# A nanobody against a DUF488 domain-containing protein

The nanobody covers a mostly helical surface of its target, a DUF488 domain-containing protein, where exposed hydrophobic side chains lie among acidic and basic ones, with a loop at one edge. All structures and binding outcomes here are computed predictions, not measurements.

Target sequence: MNIKLKRTYDAPEANDGYRVLVDRLWPRGIKKENLHADEWAKTIAPTTECRKTFNHDPERFDSFVSTYTAELNSNPDAETFVEQLKKLDLTTVTLLFSDKDTKYNNAVVLKKWLESKLK

Starting nanobody: QVQLVESGGGLVQPGGSLRLSCAASGFTDILYSDGWFRQDPGKEREFVAALNGVIDETAYADSVKGRFTISRDNAKNTLYLQMNNPKPEDTAVYYCARAVRLYKIRPPENYDYWGQGTQVTVSS

Modelled complex:
Amino acid sequence: MNIKLKRTYDAPEANDGYRVLVDRLWPRGIKKENLHADEWAKTIAPTTECRKTFNHDPERFDSFVSTYTAELNSNPDAETFVEQLKKLDLTTVTLLFSDKDTKYNNAVVLKKWLESKLK
Amino acid sequence: QVQLVESGGGLVQPGGSLRLSCAASGFTDILYSDGWFRQDPGKEREFVAALNGVIDETAYADSVKGRFTISRDNAKNTLYLQMNNPKPEDTAVYYCARAVRLYKIRPPENYDYWGQGTQVTVSS
């Protein structure tokens, strides 16, 4: 399975496959019909408390990775999401996120966590 | 029990190539960076290259930039250092290491786990 990352504000592409919004909040200024997400995995997004530890600050990213990973490991919805991806037998999944920082964001952490689970 | 094990060292001629491997086992956390260091007898360990485990960014010492390439095979849990166009001054014991951090990954004191080292000798 290939896991891609794409900003919600970037254009959909045919090779995106199964498109999943992984933010807790809906992206500002995008209508539901224009996002082209197949799923909104809101319940596996970082909690508000976890987001506060990061506050989109690259220097706090190590702490964010530890906290968000712990949330994912203890979240039954995250385990259900993994099992759903396995059952769908998808070629490509695209994680959609709104953060301007394409390196230091929640979707990057979730991708690495999913790769560790989907082996 | 976590472990890093280097392999692939040996004798190489200048202008040739050699690939070092570092097998990682027992690690479960995704928060890490991997690095290659080298050391001559009686000298301090020298940074060679590093790879951020989350955002996949690489860093290189100026002395090896353009000649050496760090990479990882996630399926095999193996870190590589591809050494192209080695020079006699690249002769050293090479160590792989893992840091439980994603930044400030050049200083060797920031690395928490170390392999045993593998000798690379570039003939003069």
């Amino acid at each position: 399975m290939n896991i891609k990352l794409k900003r919600t504000y970037d254009a959909p592409e045919a090779n995106d496959g199964y498109r999943v919004l992984v933010d807790r909040l809906w992206p500002r200024g995008i209508k539901k019909e224009n996002l082209h997400a197949d799923e909104w995995a809101k319940t596996i997004a970082p909690t508000t408390e976890c987001r506060k530890t990061f506050n989109h600050d690259p220097e706090r990213f190590d702490s964010f990775v530890s906290t968000y990973t712990a949330e994912l490991n203890s979240n039954p919805d995250a385990e259900t999401f993994v099992e759903q991806l396995k059952k769908l037998d998808l070629t490509t999944v695209t994680l959609l996120f709104s953060d301007k920082d394409t390196k230091y964001n929640n979707a990057v952490v979730l991708k690495k966590w999913l790769e560790s689970k989907l082996k | 029990q976590v472990q890093l094990v280097e392999s692939g060292g040996g004798l190489v001629q200048p202008g040739g190539s050699l690939r070092l491997s570092c097998a990682a086992s027992g690690f479960t956390d995704i928060l890490y960076s991997d690095g290659w260091f080298r050391q001559d007898p009686g000298k301090e360990r020298e940074f060679v290259a590093a790879l951020n485990g989350v955002i996949d960014e690489t860093a290189y010492a100026d002395s090896v930039k353009g000649r050496f390439t760090i990479s990882r095979d996630n399926a095999k849990n193996t870190l590589y250092l591809q050494m192209n166009n080695p020079k006699p001054e690249d002769t050293a014991v090479y160590y792989c290491a893992r840091a439980v951090r994603l930044y400030k990954i050049r200083p060797p004191e920031n690395y928490d786990y170390w392999g045993q080292g593998t000798q690379v000798t570039v003939s003069s």

Numbering runs sequentially along each chain, not by an antibody scheme. In the starting binder, I30 and L31 of CDR1 lie against target V65. In CDR2, V54 meets target F61, I55 rests on the target loop at K103 and Y104, and D56 and E57 form salt bridges with target K112 and K103, respectively. In CDR3, L102 and Y103 contact target D62.

Changes always refer to the binder. Each variant is compared with its parent, the best design so far.

## CDR2 and its neighbours around target F61 and K112

The first variant combines I30T, V54I, I55T and R101F, and is predicted to bind worse. In the parent, the first three positions make nonpolar contacts with target V65, F61 and the loop, while R101 only grazes target D62. The threonines may give up useful hydrophobic surface, but the variant has no reliable structure to confirm this.

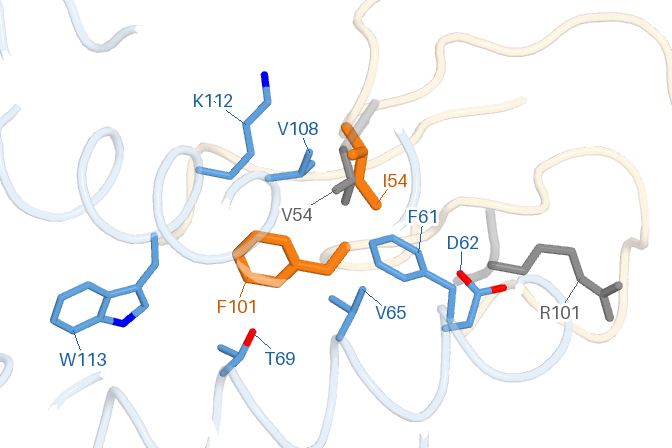
V54I and R101F near target F61, D62 and V108, with old side chains gray, new ones orange and target residues blue. Only one of the repeated predictions is pictured each time, with dashes for its possible hydrogen bonds; the description keeps to bonds found in a majority of the models.

With L31F, G53R, I55L and E57L, predicted affinity is far lower. Leucine cannot keep the salt bridge from binder E57 to target K103, and arginine at 53 brings positive charge near target K112. Either could hurt, though the new contacts are uncertain.

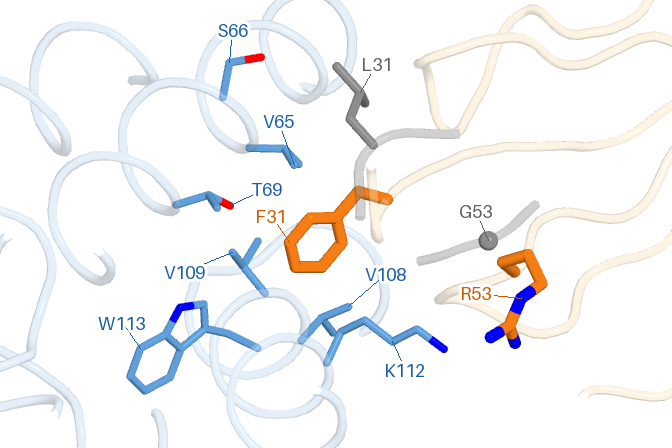
L31F and G53R beside target V65, T69 and K112.

V54E alone is predicted to weaken binding greatly. The parent's valine lies against the ring of target F61. Glutamate is costly to remove from water, so the likely explanation is that this site favors a nonpolar side chain.

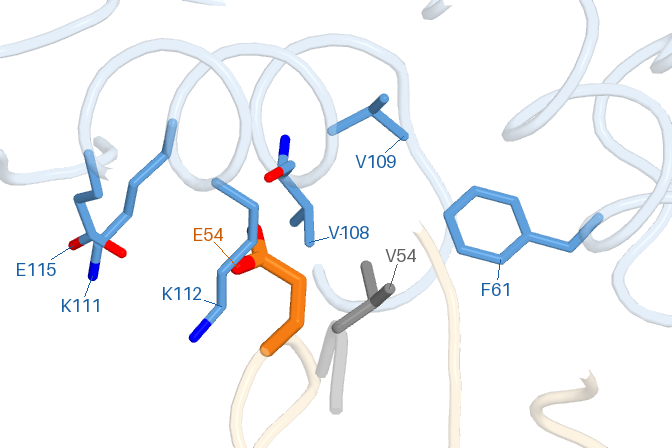
V54E, laid onto the parent's pose, near target F61, V108 and K112.

## CDR1 and CDR3 along the target helices

The combination L31Y, G53N, L102V and Y103F is predicted to bind better and becomes the parent. Where binder L31 touches target D62 and V65, Y31 reaches across V65, T69, V109 and K112, hydrogen bonding to T69 and the backbone of V109. Tyrosine suits such a site, offering a broad ring with a polar tip.

Binder N53 gains a main-chain hydrogen bond to target K112. V102 largely loses contact with target D62, but the backbone of F103 now bonds to that aspartate and binder K104 forms a salt bridge with it. Binder I30 and I55 also reach target S116 and F61, respectively. No single change can take the credit.

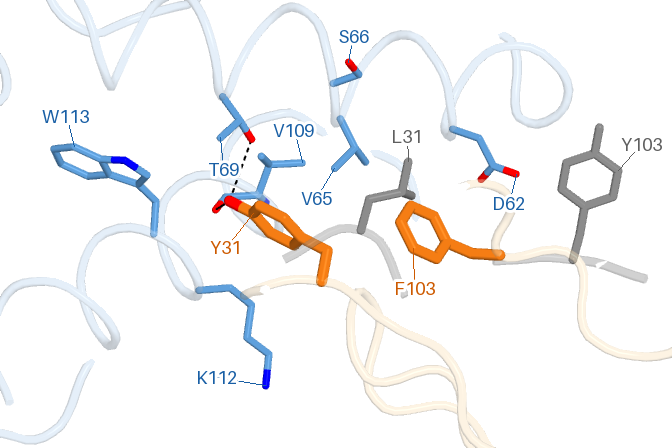
L31Y and Y103F with target D62, V65, T69 and V109.

Y31R, N53D, V102G and F103R together are far inferior by the score. Both aromatic rings lying on target V65 become flexible, charged side chains, and glycine may loosen CDR3. Lost packing is a plausible cause, although the complex cannot be modelled reliably.

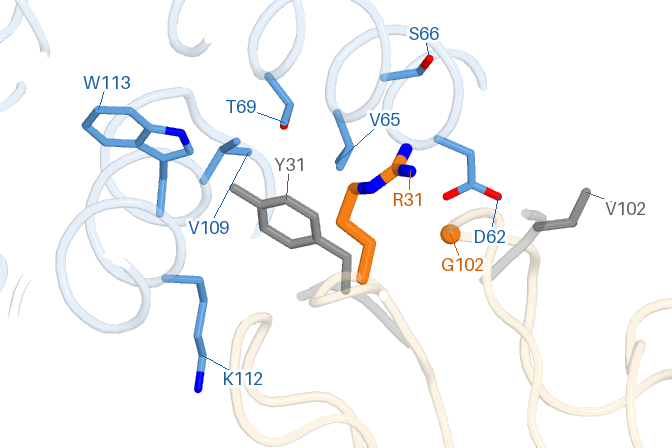
Y31R and V102G, superposed on the parent's pose, near target D62, V65 and T69.

For Y31A, I55V, R101L and V102P, predicted affinity is much lower. Alanine can neither fill the space of binder Y31 nor reproduce its hydrogen bonds, and proline constrains the backbone near target D62. With no dependable pose, these remain inferences from the parent.

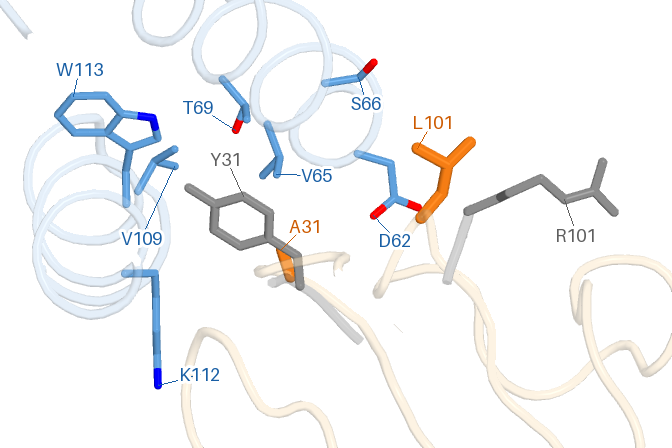
Y31A and R101L alongside target D62, T69 and V109.

A variant carrying Y31I, N53A, V102F and K104I is predicted to bind far worse. Its placement is unclear, but the isoleucines lack both the hydroxyl that bonds to target T69 and the charge that pairs with target D62. Added hydrophobicity apparently does not compensate.

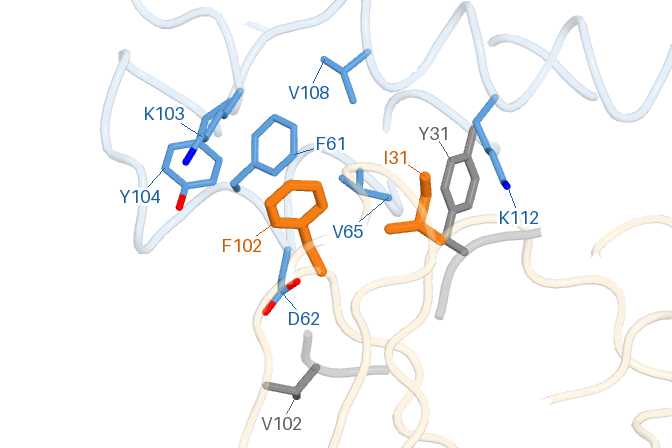
Y31I and V102F among target F61, D62, V65 and K112.

Combining N53D, D56I, R101F and F103L is predicted to weaken binding sharply. D56I removes the parent's salt-bridge partner for target K112, and F103L removes a ring from target D62 and V65. No trustworthy structure shows which loss matters, or whether the new aspartate at 53 reaches the lysine.

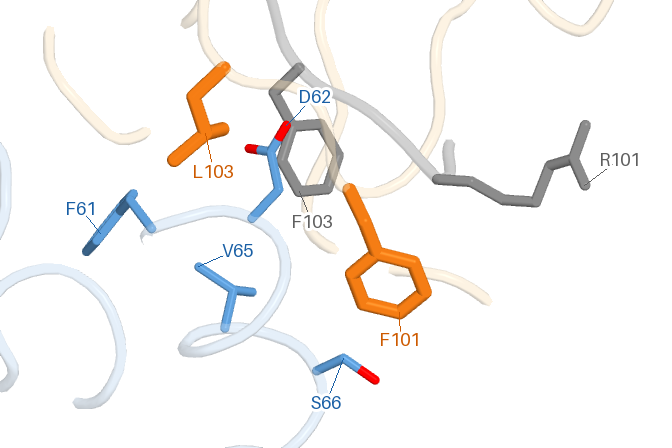
F103L and R101F near target F61, D62 and V65.

## CDR3 and the target surface from P58 to D62

With I55V, A99S, F103Y and P108L, the design is superior by the score, and all four changes are carried forward. The ring at binder 103 shifts from target D62 and V65 to P58, E59 and Y104, a partly polar patch that may suit tyrosine. The smaller V55 retains contact with target K103. Binder V54 gains target V108, E57 hydrogen bonds to target Y104, and R101 settles against target D62.

Binder D56 and K104 lose their salt bridges, and I30 loses contact with target K112, so those interactions seem dispensable here. Neither S99 nor L108 touches the target consistently, and any contribution from them is probably indirect.

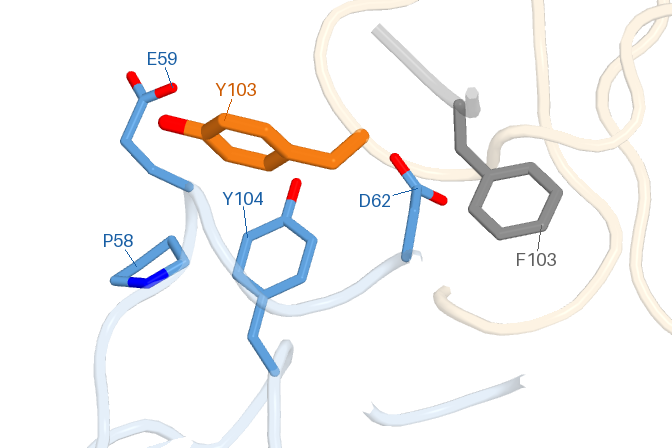
F103Y, with the old binder laid onto the new pose, beside target P58, E59, D62 and Y104.

Y31L, N53E, V54I and V102P give a far lower predicted affinity than this parent. Leucine forfeits the tyrosine's hydrogen bonds. The parent's V102 now touches target F61 and bonds through its backbone to target D62, a bond that proline cannot donate. Both losses are plausible causes, though the variant's pose is unresolved.

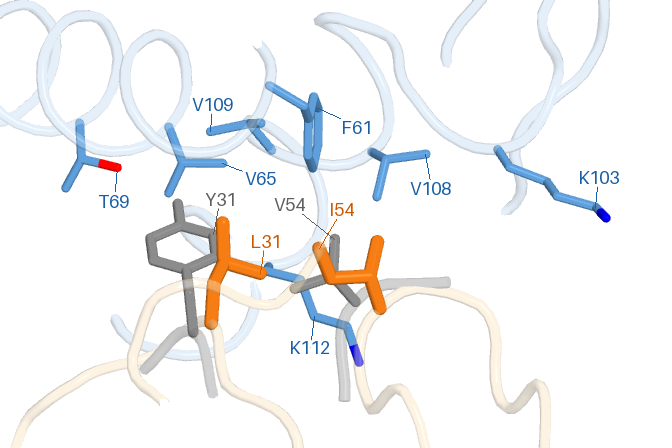
Y31L and V54I with target F61, T69, V108 and V109.

The set Y31N, N53E, V102A and Y103F is predicted to bind much worse. Asparagine is probably too short to span the site of binder Y31, alanine offers target F61 less surface, and phenylalanine removes the hydroxyl from the ring beside target E59. The modelling does not settle where these side chains go.

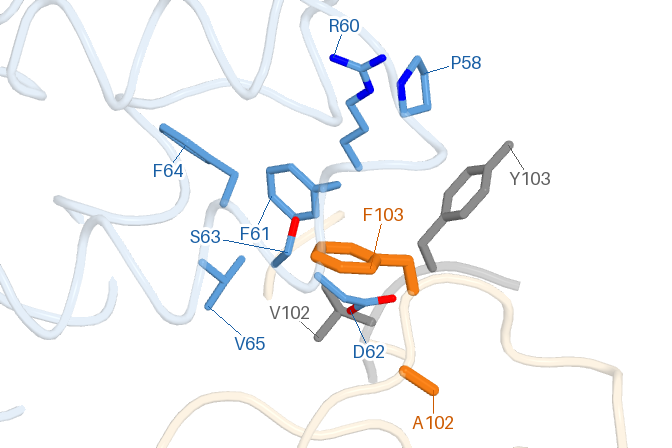
Y103F and V102A, overlaid on the parent's pose, near target P58, F61 and D62.

R101K alone is predicted to strengthen binding, and this variant becomes the parent. Lysine, like arginine, rests against target D62 and keeps a positive charge near it. Elsewhere, binder I30 regains target K112, and the backbone of binder K104 bonds to D62. The slimmer side chain may let the loops settle better, since its own contact does not explain the gain.

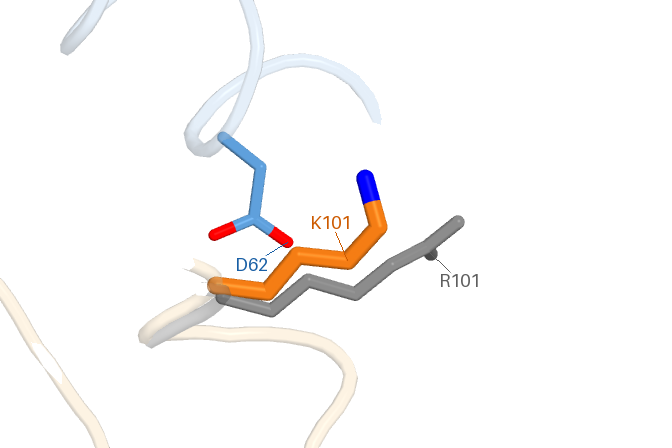
R101K next to target D62.

## Hydrogen bonds and charges at target K112, T69 and D62

With N53Y, predicted affinity is lower. The main-chain bond to target K112 survives, and binder E57 adds packing against target K103. However, binder I30 loses K112, and binder K104 loses its backbone bond to target D62. The bulky ring may disturb the fit beyond its own position.

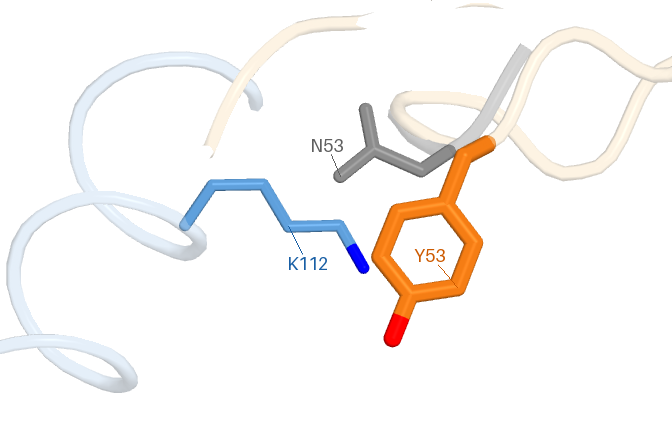
N53Y beside target K112.

Y31F, V102Y, Y103F and K104S are together far inferior by the score. Binder F31 keeps the tyrosine's packing partners but loses the hydrogen bonds to target T69 and V109. Y102 gives up target F61 and its bond to D62, F103 returns to target D62 and V65, and S104 hydrogen bonds to D62 but lacks the lysine's salt bridge to target E59. The result fits a role for the Y31 hydroxyl without isolating it.

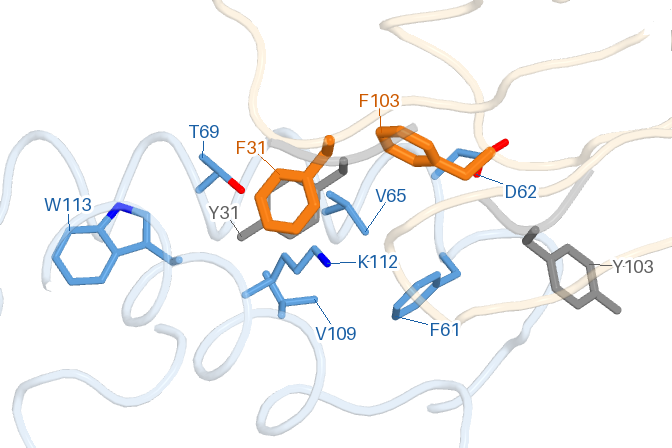
Y31F and Y103F among target D62, V65, T69 and V109.

V102P by itself is predicted to bind far worse. Proline still touches target F61, but the backbone hydrogen bond to target D62 disappears, because proline has no amide hydrogen. That loss, perhaps with a stiffer loop, is the likely cause, and it may also contribute in the earlier variants containing this proline.

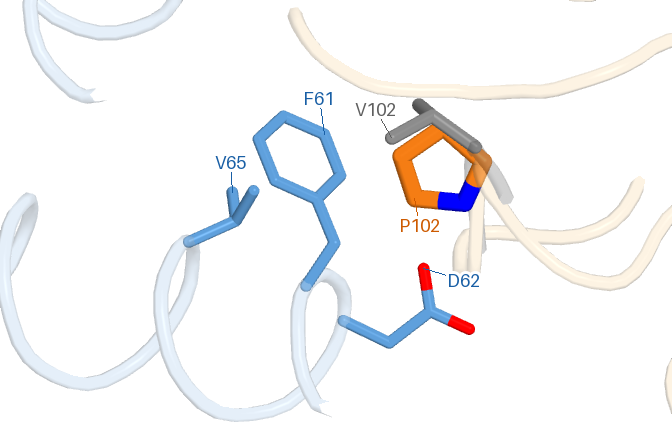
V102P with target F61, D62 and V65.

Introducing V55S, K101Y, V102E and Y103L lowers predicted affinity greatly. Near target D62, a positive charge is removed and a negative one added, while serine and leucine offer less surface to the target loop and P58. Repulsion and poorer packing are reasonable guesses in the absence of a credible pose.

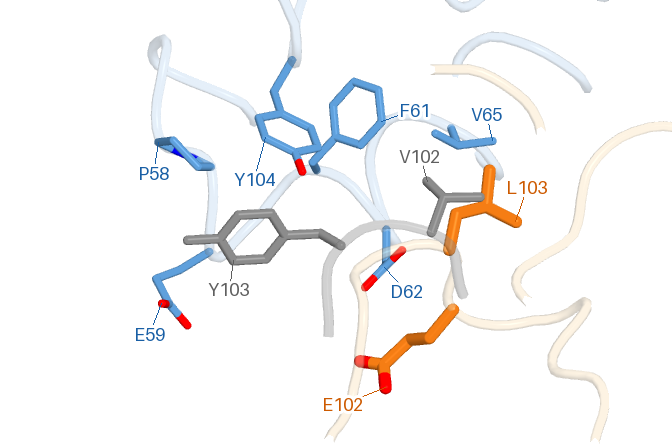
Y103L and V102E, placed on the parent's pose, near target P58, E59, F61 and D62.

K104E leaves predicted binding about the same, and the parent is retained. Glutamate loses the salt bridge to target E59 and brings a like charge near target D62, yet its backbone still bonds to D62. The main chain may matter more here than the charge.

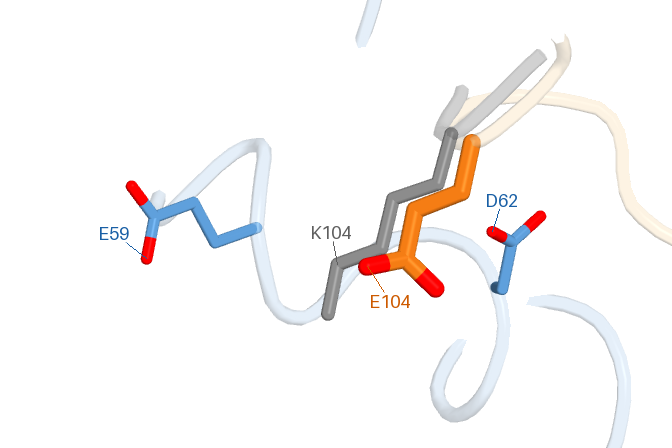
K104E beside target E59 and D62.

## The interface as a whole

The best design is the R101K variant, which differs from the start by L31Y, G53N, I55V, A99S, R101K, L102V and P108L. It is predicted to bind far better than the starting nanobody, with moderate confidence in the modelled interface.

Final nanobody: QVQLVESGGGLVQPGGSLRLSCAASGFTDIYYSDGWFRQDPGKEREFVAALNNVVDETAYADSVKGRFTISRDNAKNTLYLQMNNPKPEDTAVYYCARSVKVYKIRPLENYDYWGQGTQVTVSS

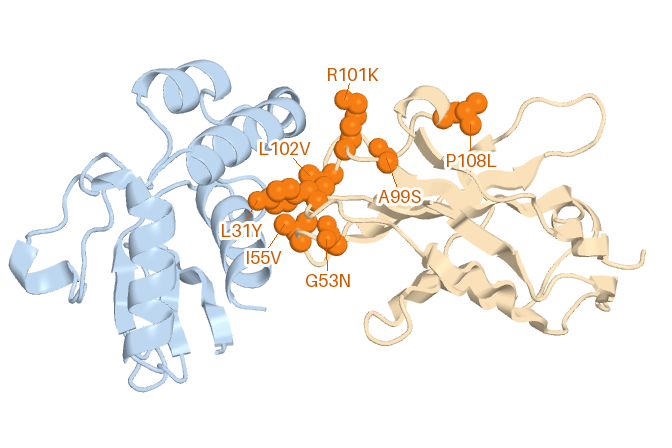
The final complex, with the target pale blue, the binder pale orange and side chains that differ from the start as orange spheres.

In CDR1, the predictions favor tyrosine at 31, packed among target V65, T69, V109 and K112 with its hydroxyl hydrogen bonded, and hydrophobic I30 alongside. Every variant replacing Y31 fares much worse, though always with other changes present. In CDR2, they favor asparagine over tyrosine at 53, compact nonpolar residues at 54 and 55 against target V108 and the loop, and glutamate at 57 to pair with target K103.

In CDR3, they favor a backbone that can hydrogen bond to target D62 from positions 102 to 104, with lysine at 101, a small hydrophobic residue at 102 against target F61, and tyrosine at 103 against target P58, E59 and Y104. Binder position 104 tolerates either charge. The clearest things to avoid, each shown by a single change, are glutamate at 54, proline at 102 and, less severely, tyrosine at 53.